# Fitting a minibinder to the Na⁺/K⁺-exchanging ATPase

How does a small helical protein grip a surface where oily side chains lie among charges of both signs? This site on the Na⁺/K⁺-exchanging ATPase, the sodium pump of animal cells, mixes valines and isoleucines with arginines and acids, and covering a charge is costly unless something replaces the water around it.

Target sequence: MLQYALVHRDGEKRQIRTEQLVVGDIVEVKGGDRVPADIRVISAFGFKVDNSSLTGESEPQSRSAECTNENPLETRNIAFFSTNAVEGTCRGIVIYTGDRTVGPHSFSSK

Starting binder, 92 residues: DKEKREKRFKRLMKEAVELLKKHDPDASDAFIEDVALDMVAVLLEYGLKKFKEKLKEFAKEEKDPDKAEMIKDIIASELFDDFREKVKKILN

Predicted starting complex, target first:
Amino acid sequence: MLQYALVHRDGEKRQIRTEQLVVGDIVEVKGGDRVPADIRVISAFGFKVDNSSLTGESEPQSRSAECTNENPLETRNIAFFSTNAVEGTCRGIVIYTGDRTVGPHSFSSK
Amino acid sequence: DKEKREKRFKRLMKEAVELLKKHDPDASDAFIEDVALDMVAVLLEYGLKKFKEKLKEFAKEEKDPDKAEMIKDIIASELFDDFREKVKKILN
């Protein structure tokens, strides 16, 4: 199944296939989307994700630009590949793609 | 195209890290990388023309006072103009 992400490239917004994402892409994610890569949140407006596949949390979790925890799985400023955005919108920067997604990745340690 | 975009991102990060390390050599690598990523993200979203303005706005909304102060100091420094020239070459 082809999945698409909304990216900002070359001053334009465009839809590209998730497999074409690269580290450094600026993406927009909104409620109803599957998170297309591990992203570091830059701005968010009421953005919540379903992290149940990663953490077992049953309730949607807010994401924001603020780093709120040293644990990457708990901090509000990371949204993980294949989790589901349930509401709101965010813009973020892709930090990992493909098989390197999922799990504790820190922009500060890798 | 994909490989070229990743290489460009890595070059931008390298320049941002170098800028921040010149400004504050004692800051941890983790803190430097975190701030560098914010700066590069603002640059890539808004472009070089709006970069300074949008980075000022970002710093005003930043809740970590150490990050906010570093970003404000960098914007006001002479190092920022040199950084913008290097970034301009990378984006071409």

Every structure and outcome here comes from computation, with nothing measured at the bench. Each mutant is made from the incumbent, the best design so far, and compared with it. Target residues are marked as such; all others belong to the binder.

## 1. Position 5

Problem: What happens when Arg5 to Asp reverses a charge in helix 1?

Solution: The modelled interaction gets weaker, and the incumbent stays. Arg5 forms a salt bridge with target Asp10 and rests against target Val22 and Arg9, despite the latter's like charge. Aspartate may be repelled by target Asp10, but the mutant cannot be placed reliably enough to tell.

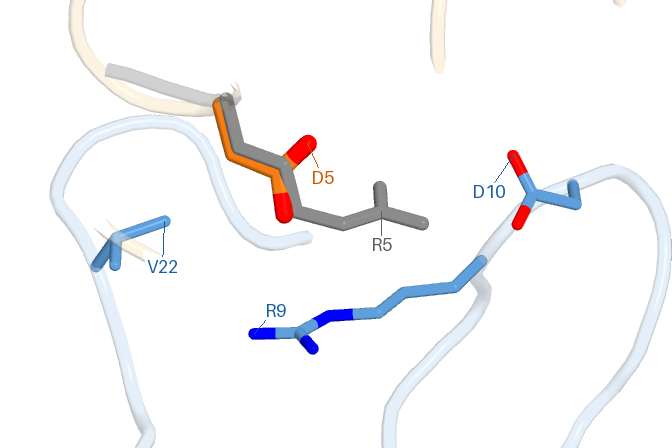
Arg5 to Asp, overlaid on the earlier pose, with the old side chain gray, the new one orange and target Arg9, Asp10 and Val22 blue. Here and below, any dashes link polar atoms that lie close in one sampled model; the text counts only contacts that most of the models share.

## 2. Positions 5, 6, 34 and 38

Problem: How do Arg5 to Lys and Glu6 to Leu fare alongside Asp34 to Ala and Asp38 to Tyr in helix 2?

Solution: The mutant comes out far behind in the prediction and is dropped. Its placement is uncertain. Both aspartates form salt bridges with target Arg40, so removing them is a plausible cause, though the four substitutions cannot be separated.

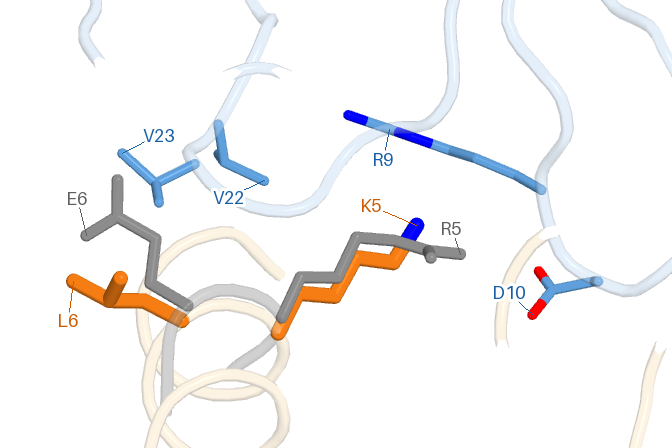
Arg5 to Lys and Glu6 to Leu, overlaid on the earlier pose beside target Arg9, Asp10, Val22 and Val23.

## 3. Positions 5, 34 and 46

Problem: What comes of Arg5 to Leu, Asp34 to Ser and Tyr46 to His?

Solution: The set is predicted to be harmless but no gain, so the incumbent remains. Leu5 keeps target Val22 while giving up both the salt bridge and the nearby like charge. Ser34 holds target Arg40 through hydrogen bonds in place of an ion pair, and His46 loses tyrosine's hydrogen bond to target Arg91. Gains and losses may cancel.

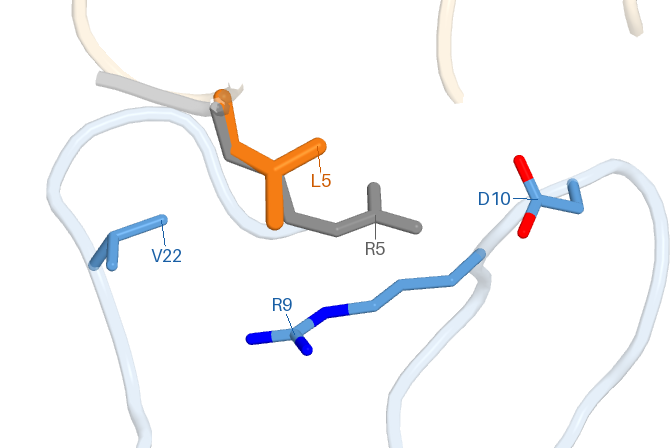
Arg5 to Leu near target Arg9, Asp10 and Val22.

## 4. Position 5

Problem: What does Arg5 to Tyr do by itself?

Solution: The modelled interaction gets stronger, making this the incumbent. Tyr5 lies against target Arg9 and Asp10 and hydrogen-bonds to the aspartate. The binder shifts, bringing Lys2 against target Gln20 and Arg8 into a salt bridge with target Asp10. Tyrosine probably suits these opposite charges because it engages both while repelling neither.

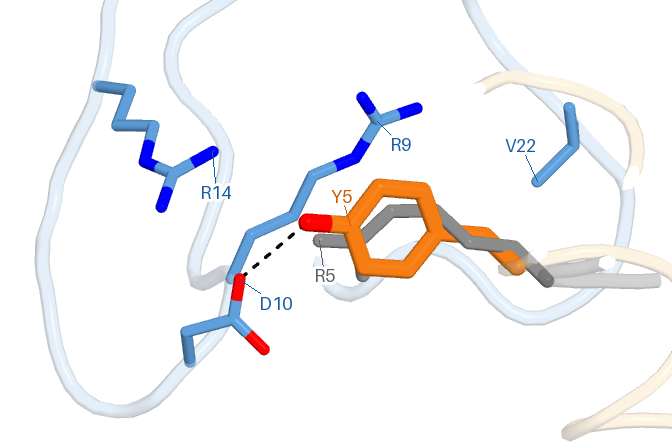
Arg5 to Tyr among target Arg9, Asp10, Arg14 and Val22.

## 5. Position 9

Problem: How does the binder respond to Phe9 to His in helix 1?

Solution: This mutant is expected to be a weaker binder and is set aside. Phe9 covers target Val23, Gly24 and Ile93. Histidine hydrogen-bonds to the backbone of target Val23 and touches target Gly24 and Asp25, but leaves the isoleucine. Elsewhere, Tyr5 gains a hydrogen bond to target Arg14, while Leu44 loses target Ile26. The new polar contacts apparently cannot repay the lost hydrophobic ones.

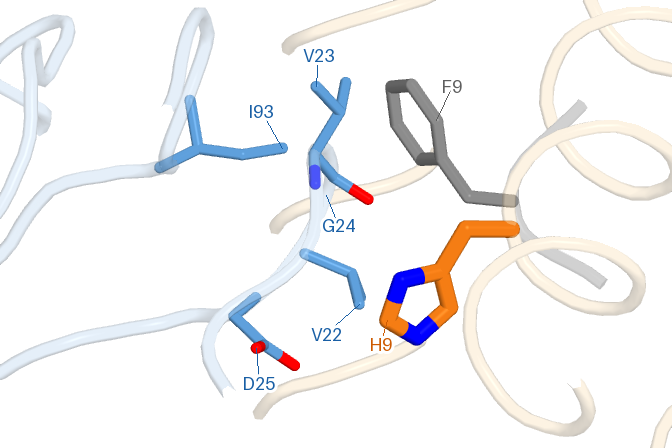
Phe9 to His beside target Val23, Gly24, Asp25 and Ile93.

## 6. Positions 44 and 45

Problem: What follows from Leu44 to Ile and Glu45 to Met in helix 2?

Solution: The pair is predicted to be helpful and is carried forward. Either side chain at 44 touches target Ile26. Met45 gives up a salt bridge with target Arg91, yet still lies against it and target Ile26, and adds target Ile42. Covering these oily strand residues may be worth more than the ion pair, although neither substitution is tested alone.

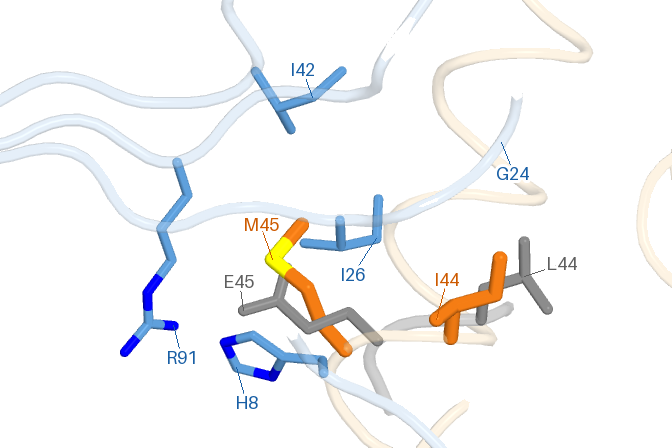
Glu45 to Met and Leu44 to Ile near target Ile26, Ile42 and Arg91.

## 7. Positions 5, 33, 37 and 44

Problem: Where do Tyr5 to Arg, Glu33 to Asn, Leu37 to Ile and Ile44 to Leu lead?

Solution: The modelled interaction gets much weaker, and the incumbent stands. Arg5 regains its salt bridge but sits near positive target Arg9 and Arg14, and the contacts that Lys2 and Arg8 gained with tyrosine disappear. Ile37 trades target Ile93 for target Phe107, Leu44 keeps target Ile26, and position 33 stays unengaged. Position 5 is a likely contributor.

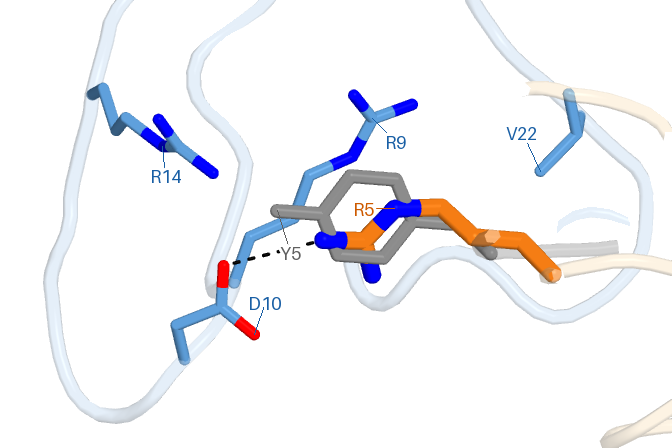
Tyr5 to Arg among target Arg9, Asp10, Arg14 and Val22.

## 8. Positions 30, 34 and 44

Problem: What if helix 2 takes Ala30 to Phe, Asp34 to Glu and Ile44 to Leu?

Solution: The mutant comes out ahead in the prediction and becomes the incumbent. Where Ala30 only grazes target Ser108, Phe30 rests on a target loop at Cys67 and Glu70. Glu34 preserves the bonds to target Arg40, and Leu44 keeps target Ile26. Ala41 also meets target Ile93, and Lys63 target Glu66. The wider footprint plausibly explains the gain.

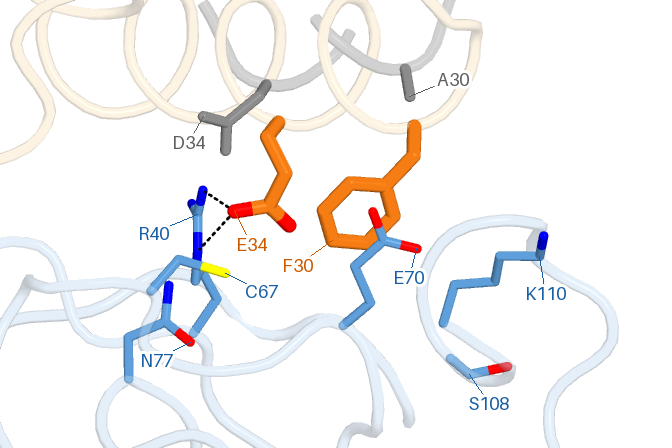
Asp34 to Glu and Ala30 to Phe with target Arg40, Cys67, Glu70, Asn77 and Ser108.

## 9. Positions 9, 30 and 46

Problem: How do Phe9 to Thr, Phe30 to His and Tyr46 to Glu work together?

Solution: They are predicted to be very harmful and are discarded. Thr9 hydrogen-bonds to the backbone of target Val23 and touches target Gly24 and Phe107, but loses target Ile93. His30 finds no lasting partner. Glu46 turns a hydrogen bond with target Arg91 into a salt bridge, seemingly too little to offset the missing phenyl rings.

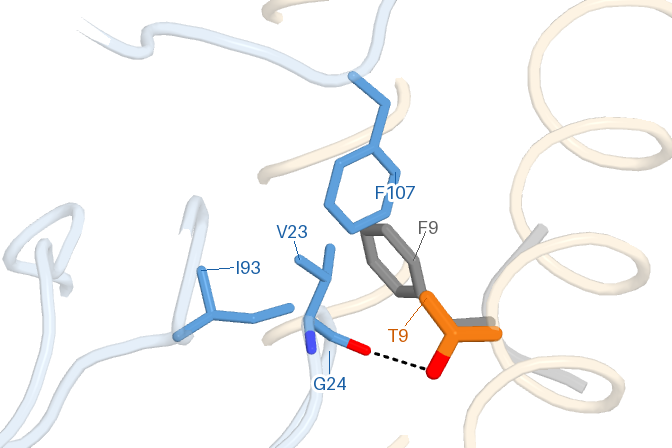
Phe9 to Thr beside target Val23, Gly24, Ile93 and Phe107.

## 10. Positions 10, 37, 62 and 87

Problem: What is the effect of Lys10 to Arg, Leu37 to Ile, Glu62 to Ala and Val87 to Ala?

Solution: The result is expected to be a stronger binder, and all four are kept. Ile37 stays against target Arg40 and exchanges target Ile93 for target Phe107. Arg10 in helix 1 and Ala62 in a loop only brush the target, and Ala87 in helix 5 has no stable contact. Elsewhere, Glu6 meets target Val23, Glu34 meets target Cys67, and the Lys63 backbone hydrogen-bonds to target Glu66. No single substitution clearly accounts for the gain.

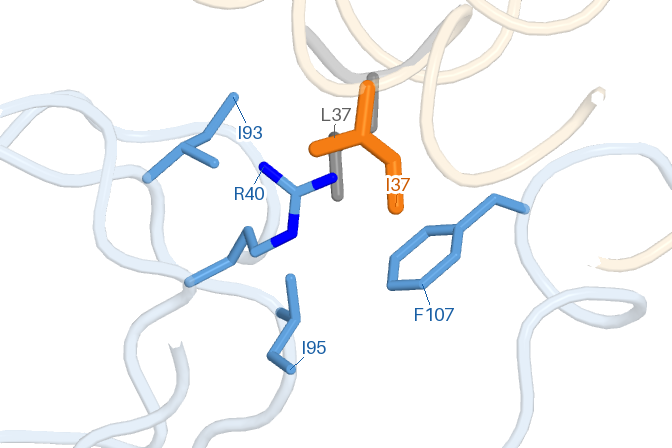
Leu37 to Ile among target Arg40, Ile93, Ile95 and Phe107.

## 11. Positions 30, 33, 34 and 62

Problem: What results from Phe30 to Ser, Glu33 to Asn, Glu34 to Ala and Ala62 to Lys?

Solution: The mutant falls far behind in the prediction and is not kept. Ser30 loses the target loop, and Ala34 forfeits glutamate's bonds to target Arg40 and Asn77. Asn33 has no steady partner. Lys62 hydrogen-bonds to the backbone of target Ala65, but Lys63 loses its bond to target Glu66. Shortening both 30 and 34 probably costs most.

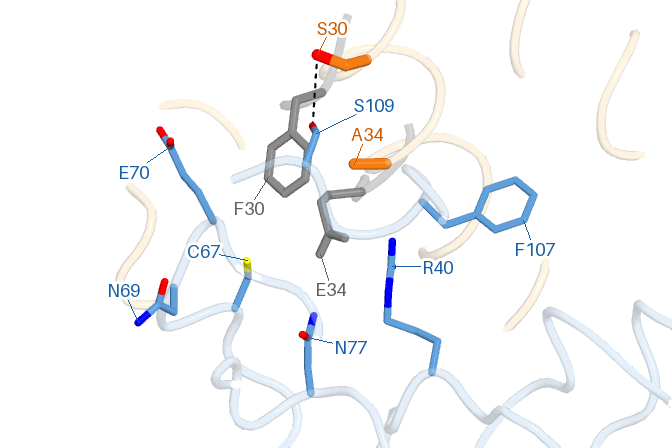
Glu34 to Ala and Phe30 to Ser with target Arg40, Cys67, Glu70 and Asn77.

## 12. Positions 5, 30 and 65

Problem: How does a mutant with Tyr5 to Arg, Phe30 to Met and Pro65 to Lys compare?

Solution: A much weaker binder is expected, so the incumbent holds. Arg5 pairs with target Asp10 but again crowds target Arg9, and Arg8 loses its salt bridge. Met30 fails to hold the target loop. Position 65, in helix 4, has no lasting contact either way, which points toward the two lost rings.

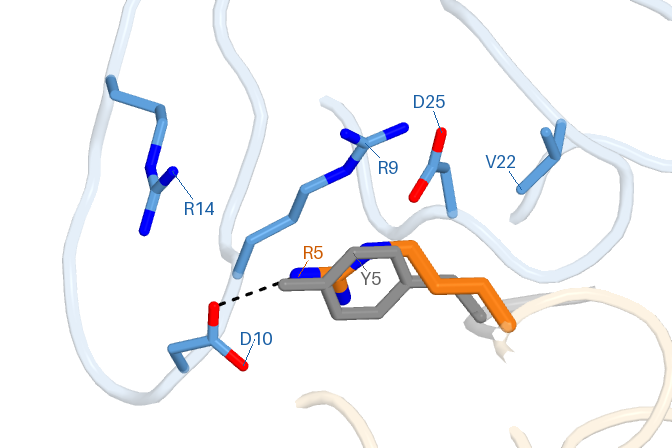
Tyr5 to Arg near target Arg9, Asp10, Arg14, Val22 and Asp25.

## 13. Positions 9 and 63

Problem: What changes with Phe9 to Tyr and Lys63 to Tyr?

Solution: The mutant comes out about level in the prediction, leaving the incumbent in place. Tyr9 still covers target Val23, Gly24 and Ile93, though it loses target Phe107. Tyr63 touches target Glu66 without the backbone hydrogen bond. A six-membered ring at 9 seems to preserve the important packing.

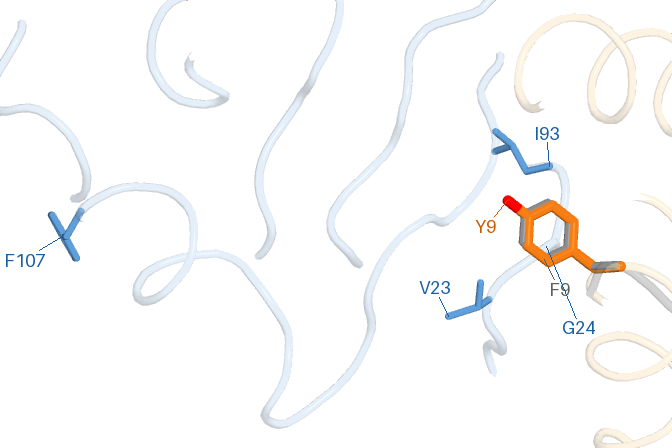
Phe9 to Tyr beside target Val23, Gly24, Ile93 and Phe107.

## 14. Positions 5, 30 and 61

Problem: What about Tyr5 to Arg and Phe30 to His, with Glu61 to Lys in helix 3?

Solution: The combination is predicted to be harmful and is dropped. Arg5 once more faces a like charge in target Arg9, and pairs with target Asp10 while Arg8 lets go. His30 keeps target Glu70 but misses target Cys67. Residue 61 only skims target Glu66 with either charge, so it probably matters least.

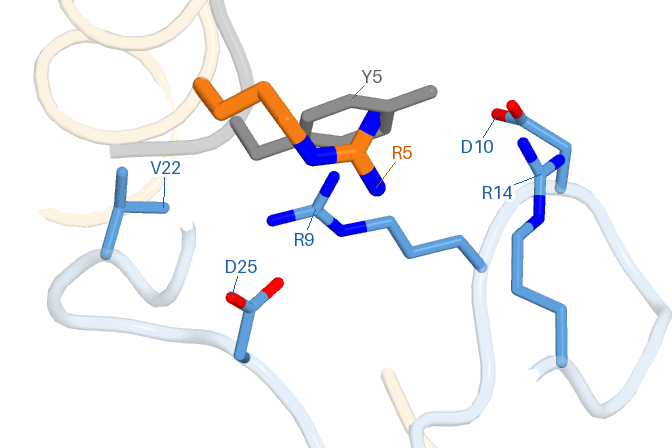
Tyr5 to Arg with target Arg9, Asp10, Arg14, Val22 and Asp25.

## 15. Position 30

Problem: What does Phe30 to Met do alone?

Solution: The modelled interaction gets weaker, so Phe30 stays. Methionine reaches target Glu70 but not target Cys67, and Glu34 loses its hydrogen bond to target Asn77. This isolated change suggests that hydrophobicity is not enough here, and that a broad, rigid ring fits the loop better than a flexible chain.

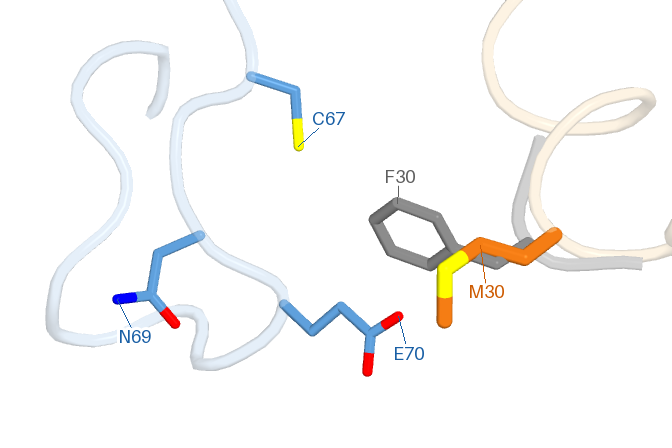
Phe30 to Met beside target Cys67, Asn69 and Glu70.

## 16. Positions 6, 41, 46 and 62

Problem: How do Glu6 to Leu, Ala41 to Leu, Tyr46 to Phe and Ala62 to Val fare?

Solution: They come out far behind in the prediction and are discarded. The mutant has no dependable placement, so explanations are tentative. Ala41 sits against target Ile42 and Ile93, where leucine may not fit, and Phe46 lacks the hydroxyl that bonds to target Arg91. The contacts of Glu6 with target Val22 and Val23 may also suffer.

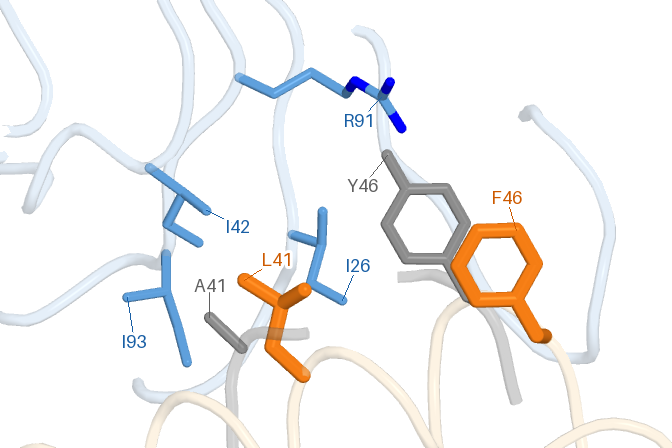
Ala41 to Leu and Tyr46 to Phe with target Ile26, Ile42, Arg91 and Ile93.

## What this target wants

The best design is mutant 10, which comes out far ahead of the start in the prediction and has a confidently modelled interface. It carries Arg5 to Tyr, Lys10 to Arg, Ala30 to Phe, Asp34 to Glu, Leu37 to Ile, Glu45 to Met, Glu62 to Ala and Val87 to Ala.

Final sequence: DKEKYEKRFRRLMKEAVELLKKHDPDASDFFIEEVAIDMVAVLLMYGLKKFKEKLKEFAKEAKDPDKAEMIKDIIASELFDDFREKAKKILN

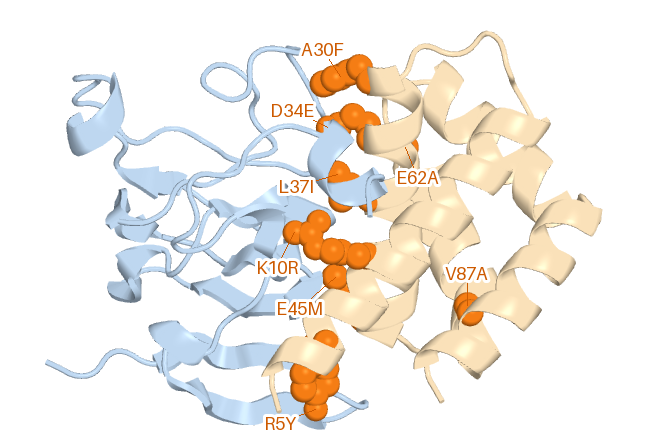
The final complex, with the target pale blue, the binder pale orange and side chains that differ from the start as orange spheres.

The predictions favor three aromatic anchors, each supported by a single substitution: tyrosine at 5 for target Arg9 and Asp10, phenylalanine at 9 for target Val23, Gly24 and Ile93, and phenylalanine at 30 for target Cys67 and Glu70. Tyrosine also appears tolerable at 9.

With less certainty, they favor acids at 34 and 38 around target Arg40, a hydrogen-bonding tyrosine at 46 for target Arg91, and a nonpolar face on helix 2. That face consists of Ile37, a small Ala41, leucine or isoleucine at 44, and Met45, covering target Ile26, Ile42, Ile93 and Phe107.

They disfavor a charge at 5, smaller polar residues at 9, and smaller or more flexible ones at 30. Mutants that put alanine at 34 or enlarge 41 also do poorly in the predictions, though always alongside other substitutions.